# Shaping a nanobody against an ArsC family protein

The target is an ArsC family protein from Gammaproteobacteria. The site combines its last helix, a neighbouring strand, nearby loops and the C-terminal tail.

Target sequence: MTILYGIHNCDTVKKAKAWLDKSKVAYQFHDLRKDGINEALLAQFVAKAGWNALINKRSTTYRSLPEEIKNNLTDEVAKATVLEQPTLLKRPLLINESELHLGFKAPQYQAIFGQEGATNV

Starting nanobody: QVQLQESGGGLVQAGGSLRLSCAASGYIGGIFLMGWYRQAPGKEREFVAAIISDTVLRYADSVKGRFTISRDNAKNTVYLQMNSLKPEDTAVYYCAAVRLSDDDVEEYWGQGTQVTVSS

The predicted pose of the binder on its target:
């Protein structure tokens, strides 16, 4: 089971989808805005990667947060913030064989799926 | 900010062995993948072998059973032991690293080392 999570118009998500399509990898795409994100899905990401890895601290979303929130980013505050603004998460997120992978680079995906001859997309 | 240096390439007879090394230096915190990729003349670069999260080994089907990837954690160096080499293994071998940063992942490449297998 391979599920790619992201926001459909994000450049890095588009590149990941293009790589998966070209490489003939079967996957489902889950759009975090259109299909949503709930507490159960977010809990899965947190359990696998932890908040430090998941939060994109260089995103416009993160930089726009009130200092009060940034200074007190507890589990509950982070959860509430991400549920309201999923663009706070690093993208894409890939679940493959119960493993969570963050971001996209072609050599990363080539290694995950063991593909020979795949080129940079 | 990550530098990769390959070594160990050369000319070898079919059936022979070589050991490639790739040393990582610079800002190496957050590297979660190091691996080997190769490119023969006129062909696309292809995956050979990688270590993911220091515990998961991946190999291309064409090299399984012949090549072994390993890591010396103290030296931040990965090795590719290549046994039973065939002429079709002739290529430039590149080391790559993928690092998780605050905002995304980053890829880094070495300059490559030539492996030539003669019949």
């Amino acid at each position: 089971m391979t599920i790619l999570y992201g926001i459909h118009n994000c450049d890095t998500v588009k590149k990941a989808k293009a790589w998966l399509d070209k490489s003939k990898v079967a996957y489902q795409f889950h759009d975090l805005r259109k299909d949503g994100i709930n507490e159960a899905l977010l809990a899965q990401f947190v359990a696998k990667a932890g908040w430090n890895a998941l939060i994109n601290k260089r995103s416009t979303t993160y930089r726009s947060l009130p200092e009060e929130i940034k200074n007190n980013l507890t589990d509950e505050v982070a959860k509430a913030t991400v549920l309201e603004q999923p663009t706070l998460l690093k993208r894409p997120l890939l679940i493959n064989e119960s493993e969570l992978h963050l971001g996209f680079k072609a050599p990363q995906y080539q290694a995950i799926f063991g593909q020979e001859g795949a080129t940079n997309v | 900010q990550v530098q990769l240096q390959e070594s160990g390439g050369g000319l070898v007879q079919a059936g022979g062995s070589l050991r490639l090394s790739c040393a990582a230096s610079g800002y190496i915190g957050g590297i979660f993948l190091m691996g080997w990729y190769r490119q023969a003349p006129g062909k696309e670069r292809e995956f050979v072998a990688a270590i993911i999260s220091d515990t998961v080994l991946r190999y291309a089907d064409s090299v399984k059973g012949r090549f072994t990837i390993s890591r010396d954690n103290a030296k931040n160096t990965v090795y590719l032991q290549m046994n039973s080499l065939k002429p079709e293994d002739t290529a430039v071998y590149y080391c790559a690293a993928v690092r998780l940063s605050d905002d995304d992942v980053e890829e880094y490449w070495g300059q490559g080392t030539q492996v030539t297998v003669s019949s």

Nothing here is measured at the bench: structures and binding outcomes alike are computed. Numbering runs sequentially along each chain and follows no antibody scheme.

At the start, the binder's framework lies against the target's helix at P107, Q110 and A111 and reaches the tail at E116. CDR3 covers target L102 to K105 and the loops bearing K57 and K90. Each variant makes one edit to the parent sequence, meaning the best design so far, and is compared with it.

## CDR3 and CDR2, from the loops to the helix

Q: Binder D102, in CDR3, shares a backbone-to-backbone hydrogen bond with target K57. What does D102R do?

A: It is predicted to be harmful and is dropped. The arginine hydrogen-bonds to target K90 through a backbone contact, and binder D103 gains a salt bridge with target R58, but the K57 bond disappears. That bond may matter more for seating the loop than its replacements do.

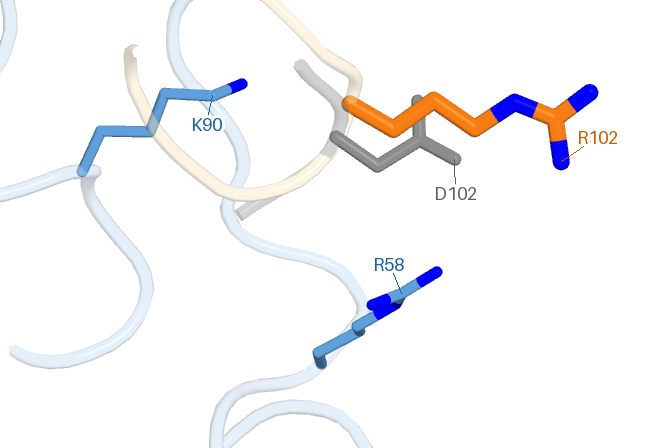
D102R near target R58 and K90, with the old side chain gray, the new one orange and target residues blue. In every panel, a dashed line is a polar contact in that particular model; the discussion ignores those that don't recur across predictions.

Q: The binder has its own R58, in CDR2, which grazes target A111 and I112. How does R58S fare?

A: Predicted binding is weaker, so arginine stays. The serine brushes target I69, outside the site, which suggests that the binder shifts without the long, charged side chain.

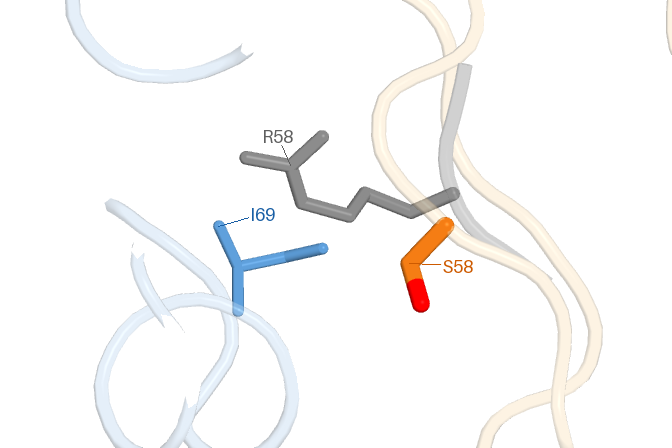
R58S near target I69, with the old binder laid onto the new pose.

Q: Binder V98, at the base of CDR3, rests against target Q108. What comes of adding one carbon with V98I?

A: The edit is expected to help, and it enters the parent sequence. I98 makes only light contact with target P107 and Q108, while binder I52 now packs against target I112. The benefit may therefore be indirect, through better hydrophobic contact along the helix.

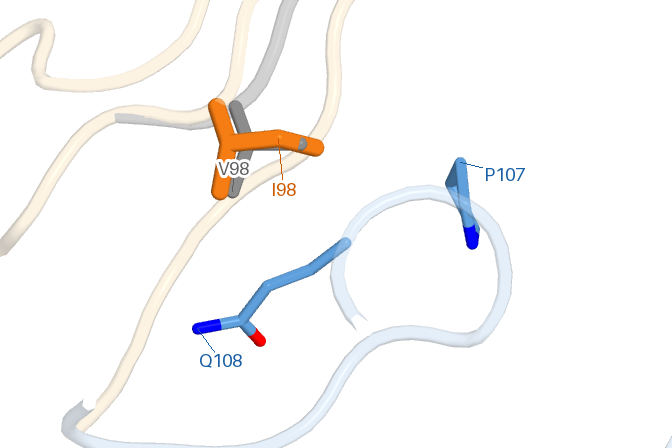
V98I beside target P107 and Q108.

## CDR3 beside the strand and its loop

Q: Binder E106 lightly touches target K105. What happens when E106Q removes its charge?

A: Predicted binding is about the same, and the edit is not kept. Glutamine touches K105 just as lightly, so the opposite charges probably contribute little here.

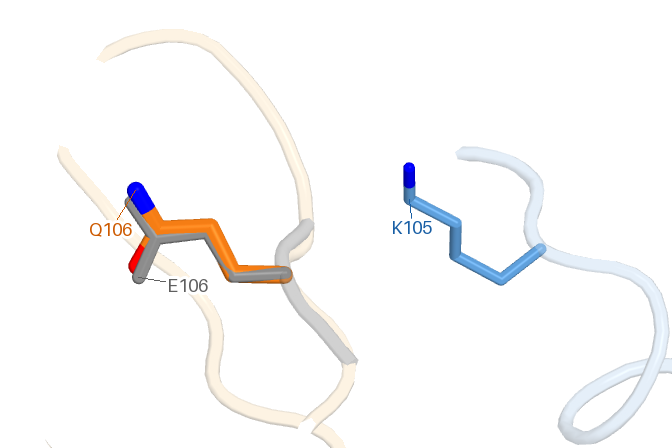
E106Q beside target K105.

Q: Binder D104 skims target T12, K90, R91, G103 and F104. What does an aromatic ring do here, in D104Y?

A: This variant is predicted to bind far more weakly and is discarded. Tyrosine finds no stable partner. Binder D102 loses its backbone bond to target K57, while binder D103 again bridges to target R58. The ring is plausibly too bulky for the loop to stay seated.

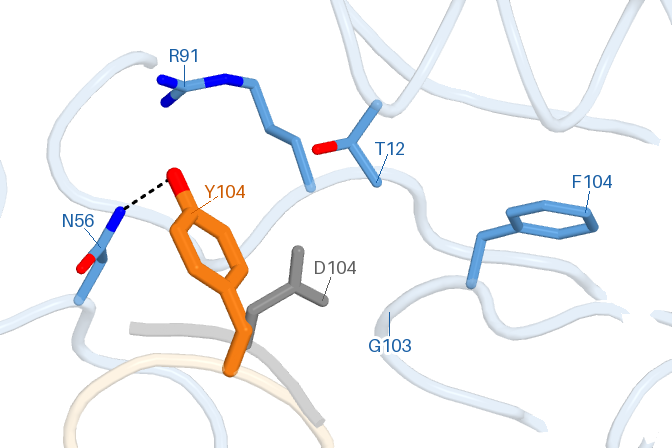
D104Y with target T12, N56, R91, G103 and F104.

Q: And if D104G removes that same lightly contacting side chain altogether?

A: Predicted binding is stronger, and the edit is carried forward. Glycine only grazes target K90. Binder I98 now packs against target Q108, while binder F32 and L100 stop packing against Q108 and K90, respectively. Tyrosine also removes the charge, so small size or backbone freedom is the likelier explanation.

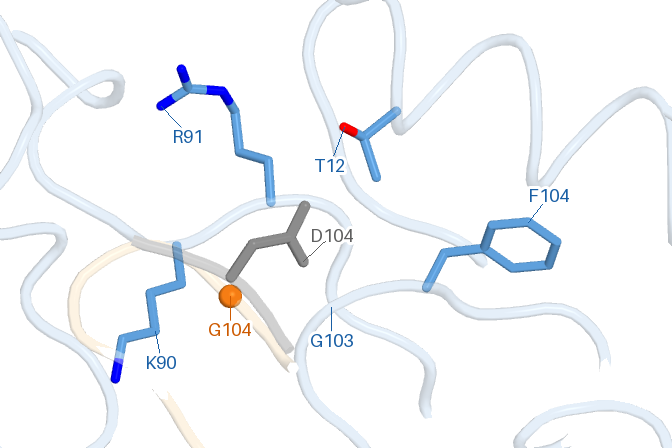
D104G with target T12, K90, R91, G103 and F104.

## The helix face and the adjoining strand

Q: Binder A50, in CDR2, just reaches target A111. What follows from the larger hydrophobic side chain of A50I?

A: It is expected to hurt badly, and alanine stays. The binder adopts a different pose, with I50 brushing target E68 and I69. There is probably no room for a branched side chain against the helix.

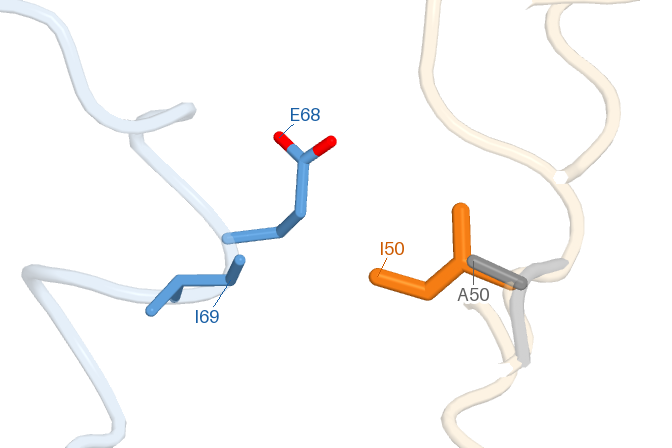
A50I near target E68 and I69, with the old binder laid onto the new pose.

Q: Binder V105 nestles against target G103, F104 and K105. How does V105F compare?

A: Predicted binding is much weaker, so valine remains. The ring contacts target L102, G103 and K105. Binder F32 and L100 regain their packing against Q108 and K90, and binder D103 bridges to target R58. However, CDR3 loses three holds on the target: L100 on A53, S101 on K90 and D102 on K57. The extra bulk seems to lever the loop out of place.

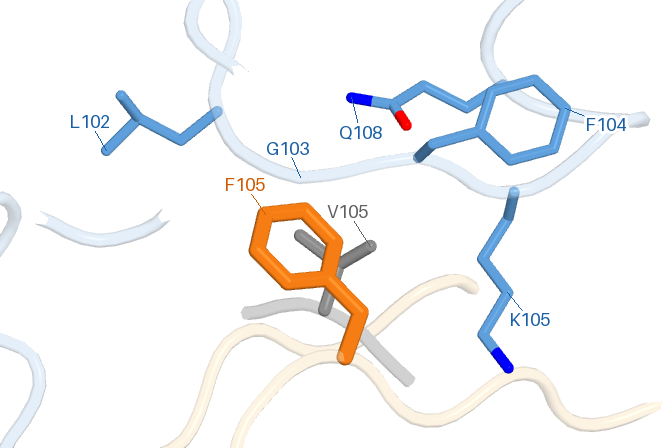
V105F with target L102, G103, F104, K105 and Q108.

Q: Binder E107 lies against target K105 and P107. Does shortening it with E107D matter?

A: The edit is predicted to be harmless, but brings no clear gain and is left out. Aspartate keeps both contacts and adds a salt bridge to K105. Such a bridge may be worth little when both charges must give up water to form it.

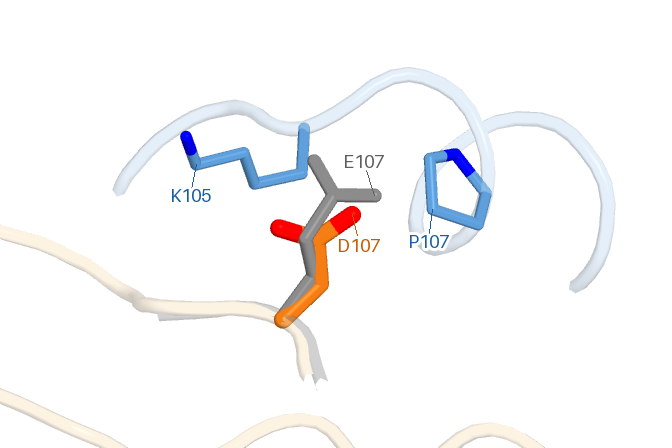
E107D beside target K105 and P107.

## Around the rim

Q: Binder V56, in CDR2, has no lasting contact with the target. What does a hydroxyl do here, in V56T?

A: Predicted binding hardly moves, and the parent sequence stands. Threonine hydrogen-bonds to target E99, perhaps merely replacing a bond to water.

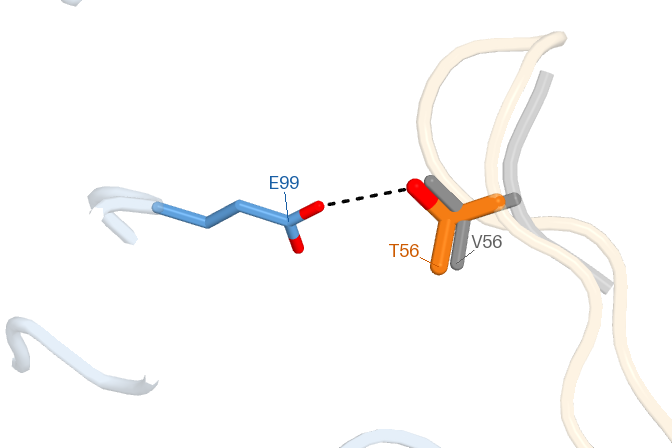
V56T beside target E99.

Q: Binder D103 leans on target R58. What is the effect of neutralizing it with D103N?

A: It is expected to make little difference and is not adopted. Asparagine leans on the same arginine, suggesting that this contact does not need a negative charge.

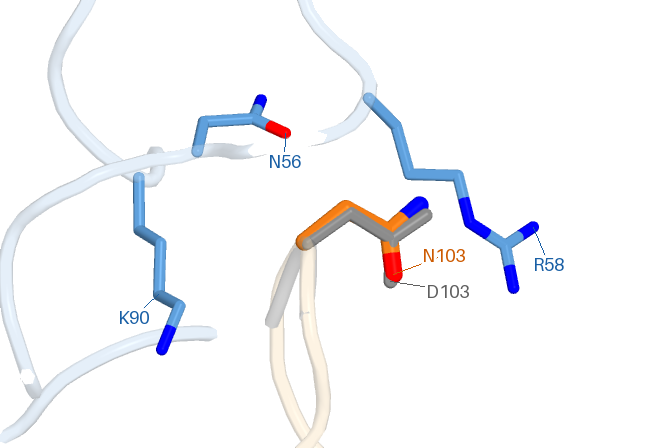
D103N with target N56, R58 and K90.

## CDR1

Q: Binder I28 makes no consistent contact with the target. How does the more polar I28T fare?

A: It is predicted to bind about equally well, and isoleucine stays. Threonine finds no partner either, as expected of a position outside the interface.

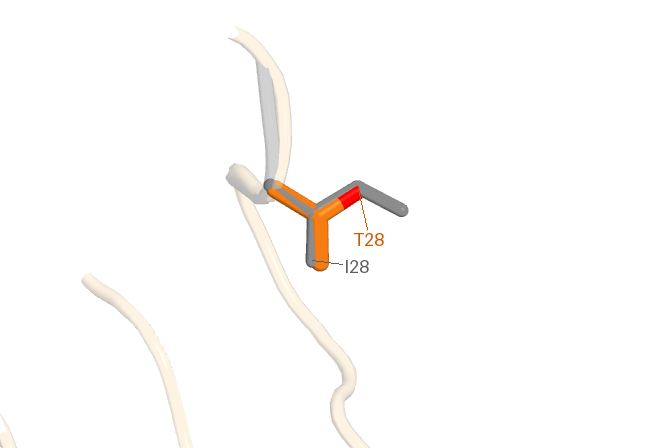
I28T, with no target residue close enough to be drawn.

Q: Binder F32 by now only brushes target Q108. What happens when F32K trades the ring for a positive charge?

A: The variant is predicted to bind more tightly and becomes the parent sequence. The lysine itself holds no steady contact. Elsewhere, binder L33 gains packing against target A111, and target E116 gains a salt bridge from binder R38 and packing from F47. Binder Y37 and V105 stop packing against target Q110 and K105, respectively. Removing the ring may let the binder settle toward the tail, though the contacts do not establish the cause.

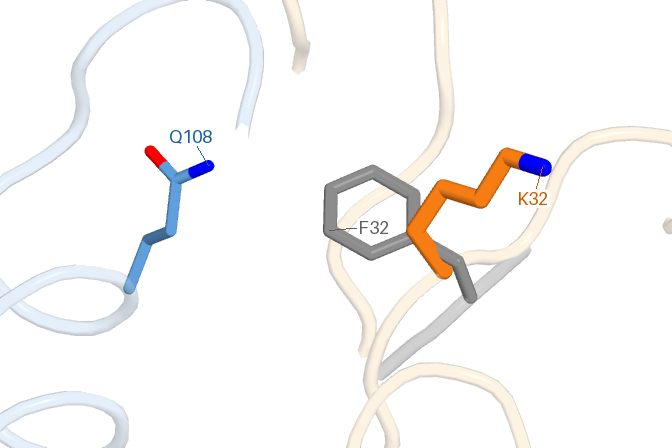
F32K near target Q108.

## CDR2 and the first half of CDR3

Q: Binder R58 now forms a salt bridge with target E97, packs against A111 and hydrogen-bonds to the backbone of I112. What does R58K change?

A: Predicted binding is essentially level, so arginine is retained. Lysine keeps both polar interactions but gives up the A111 packing. Together with the serine variant, made on an earlier parent sequence, this suggests that reach and positive charge are what count.

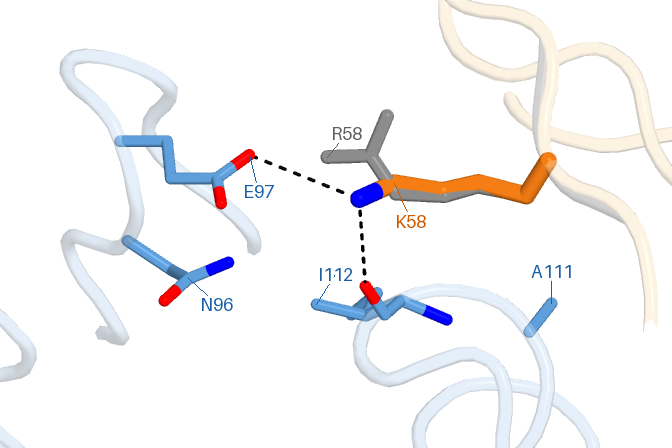
R58K with target N96, E97, A111 and I112.

Q: Binder I98 sits against target Q108. What comes of enlarging it with I98F?

A: The edit is expected neither to help nor to hurt, and is not kept. The ring packs against target P107 and Q108. Binder I52 gains contact with target H101, while binder E107 loses its packing against P107. These changes may cancel, leaving no benefit in growing beyond isoleucine.

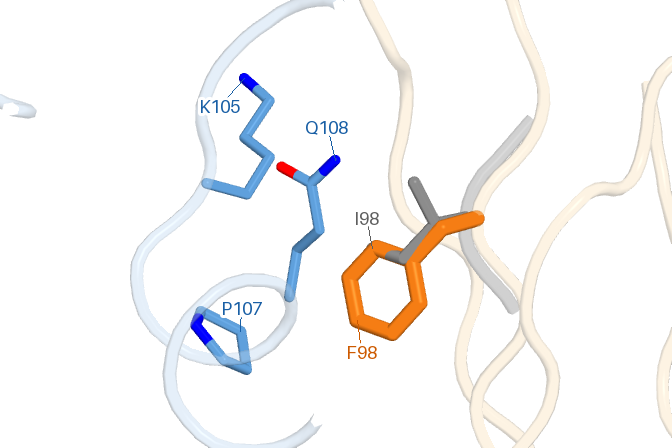
I98F with target K105, P107 and Q108.

Q: Binder S101 makes a backbone hydrogen bond to target K90. What does a negative charge do here, in S101D?

A: It is predicted to be harmless but no improvement, so serine remains. The same bond persists, probably because a backbone interaction depends little on this side chain.

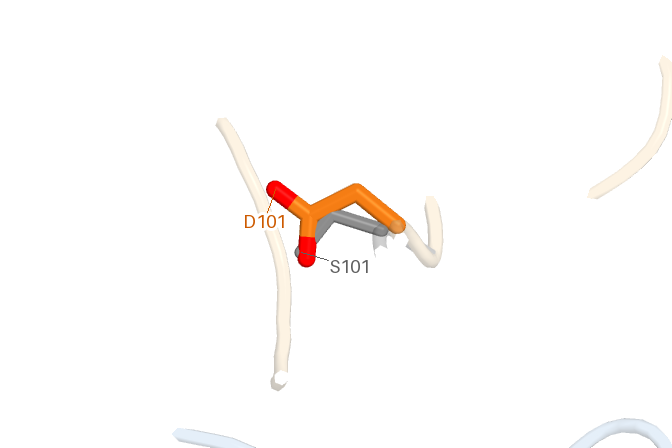
S101D, with no target residue close enough to be drawn.

## The interface as a whole

The best design carries V98I, D104G and F32K. Its predicted binding is far stronger than that of the starting nanobody, and its interface is modelled with confidence.

Final nanobody: QVQLQESGGGLVQAGGSLRLSCAASGYIGGIKLMGWYRQAPGKEREFVAAIISDTVLRYADSVKGRFTISRDNAKNTVYLQMNSLKPEDTAVYYCAAIRLSDDGVEEYWGQGTQVTVSS

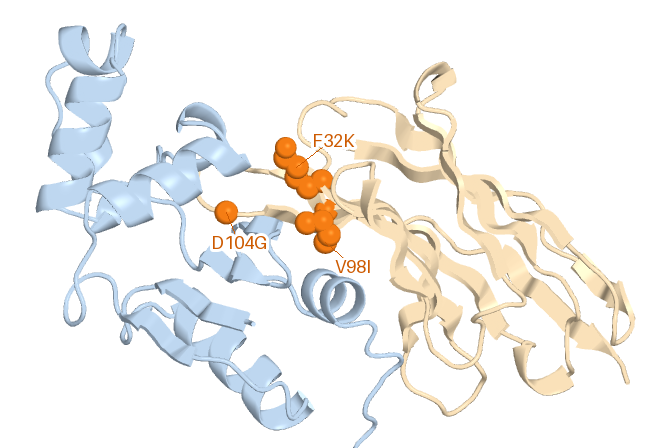
The final complex, with the target pale blue, the binder pale orange and the side chains that differ from the start as orange spheres.

The predictions favor a largely hydrophobic face against the target's last helix, supplied by binder L33, Y37, F47, I52, I98 and W109. Of these, only position 98 is varied, and there isoleucine or phenylalanine suits. At the edges, binder R38 and S62 engage target E116, and a long, positive side chain at binder position 58 meets target E97. Lysine is preferred to phenylalanine at position 32, apparently for indirect reasons.

In CDR3, the predictions favor glycine at 104, a compact valine at 105, and a loop that keeps L100 against target A53 and L102. The backbone bonds from binder S101 and D102 to target K90 and K57 appear worth preserving: the variants that trade the K57 bond for a salt bridge to target R58 are all predicted to bind more weakly.

They disfavor bulk at binder positions 50, 104 and 105, arginine at 102 and serine at 58. An added hydrogen bond or salt bridge earns little by itself in these models, where the fit of the whole binder seems to matter more.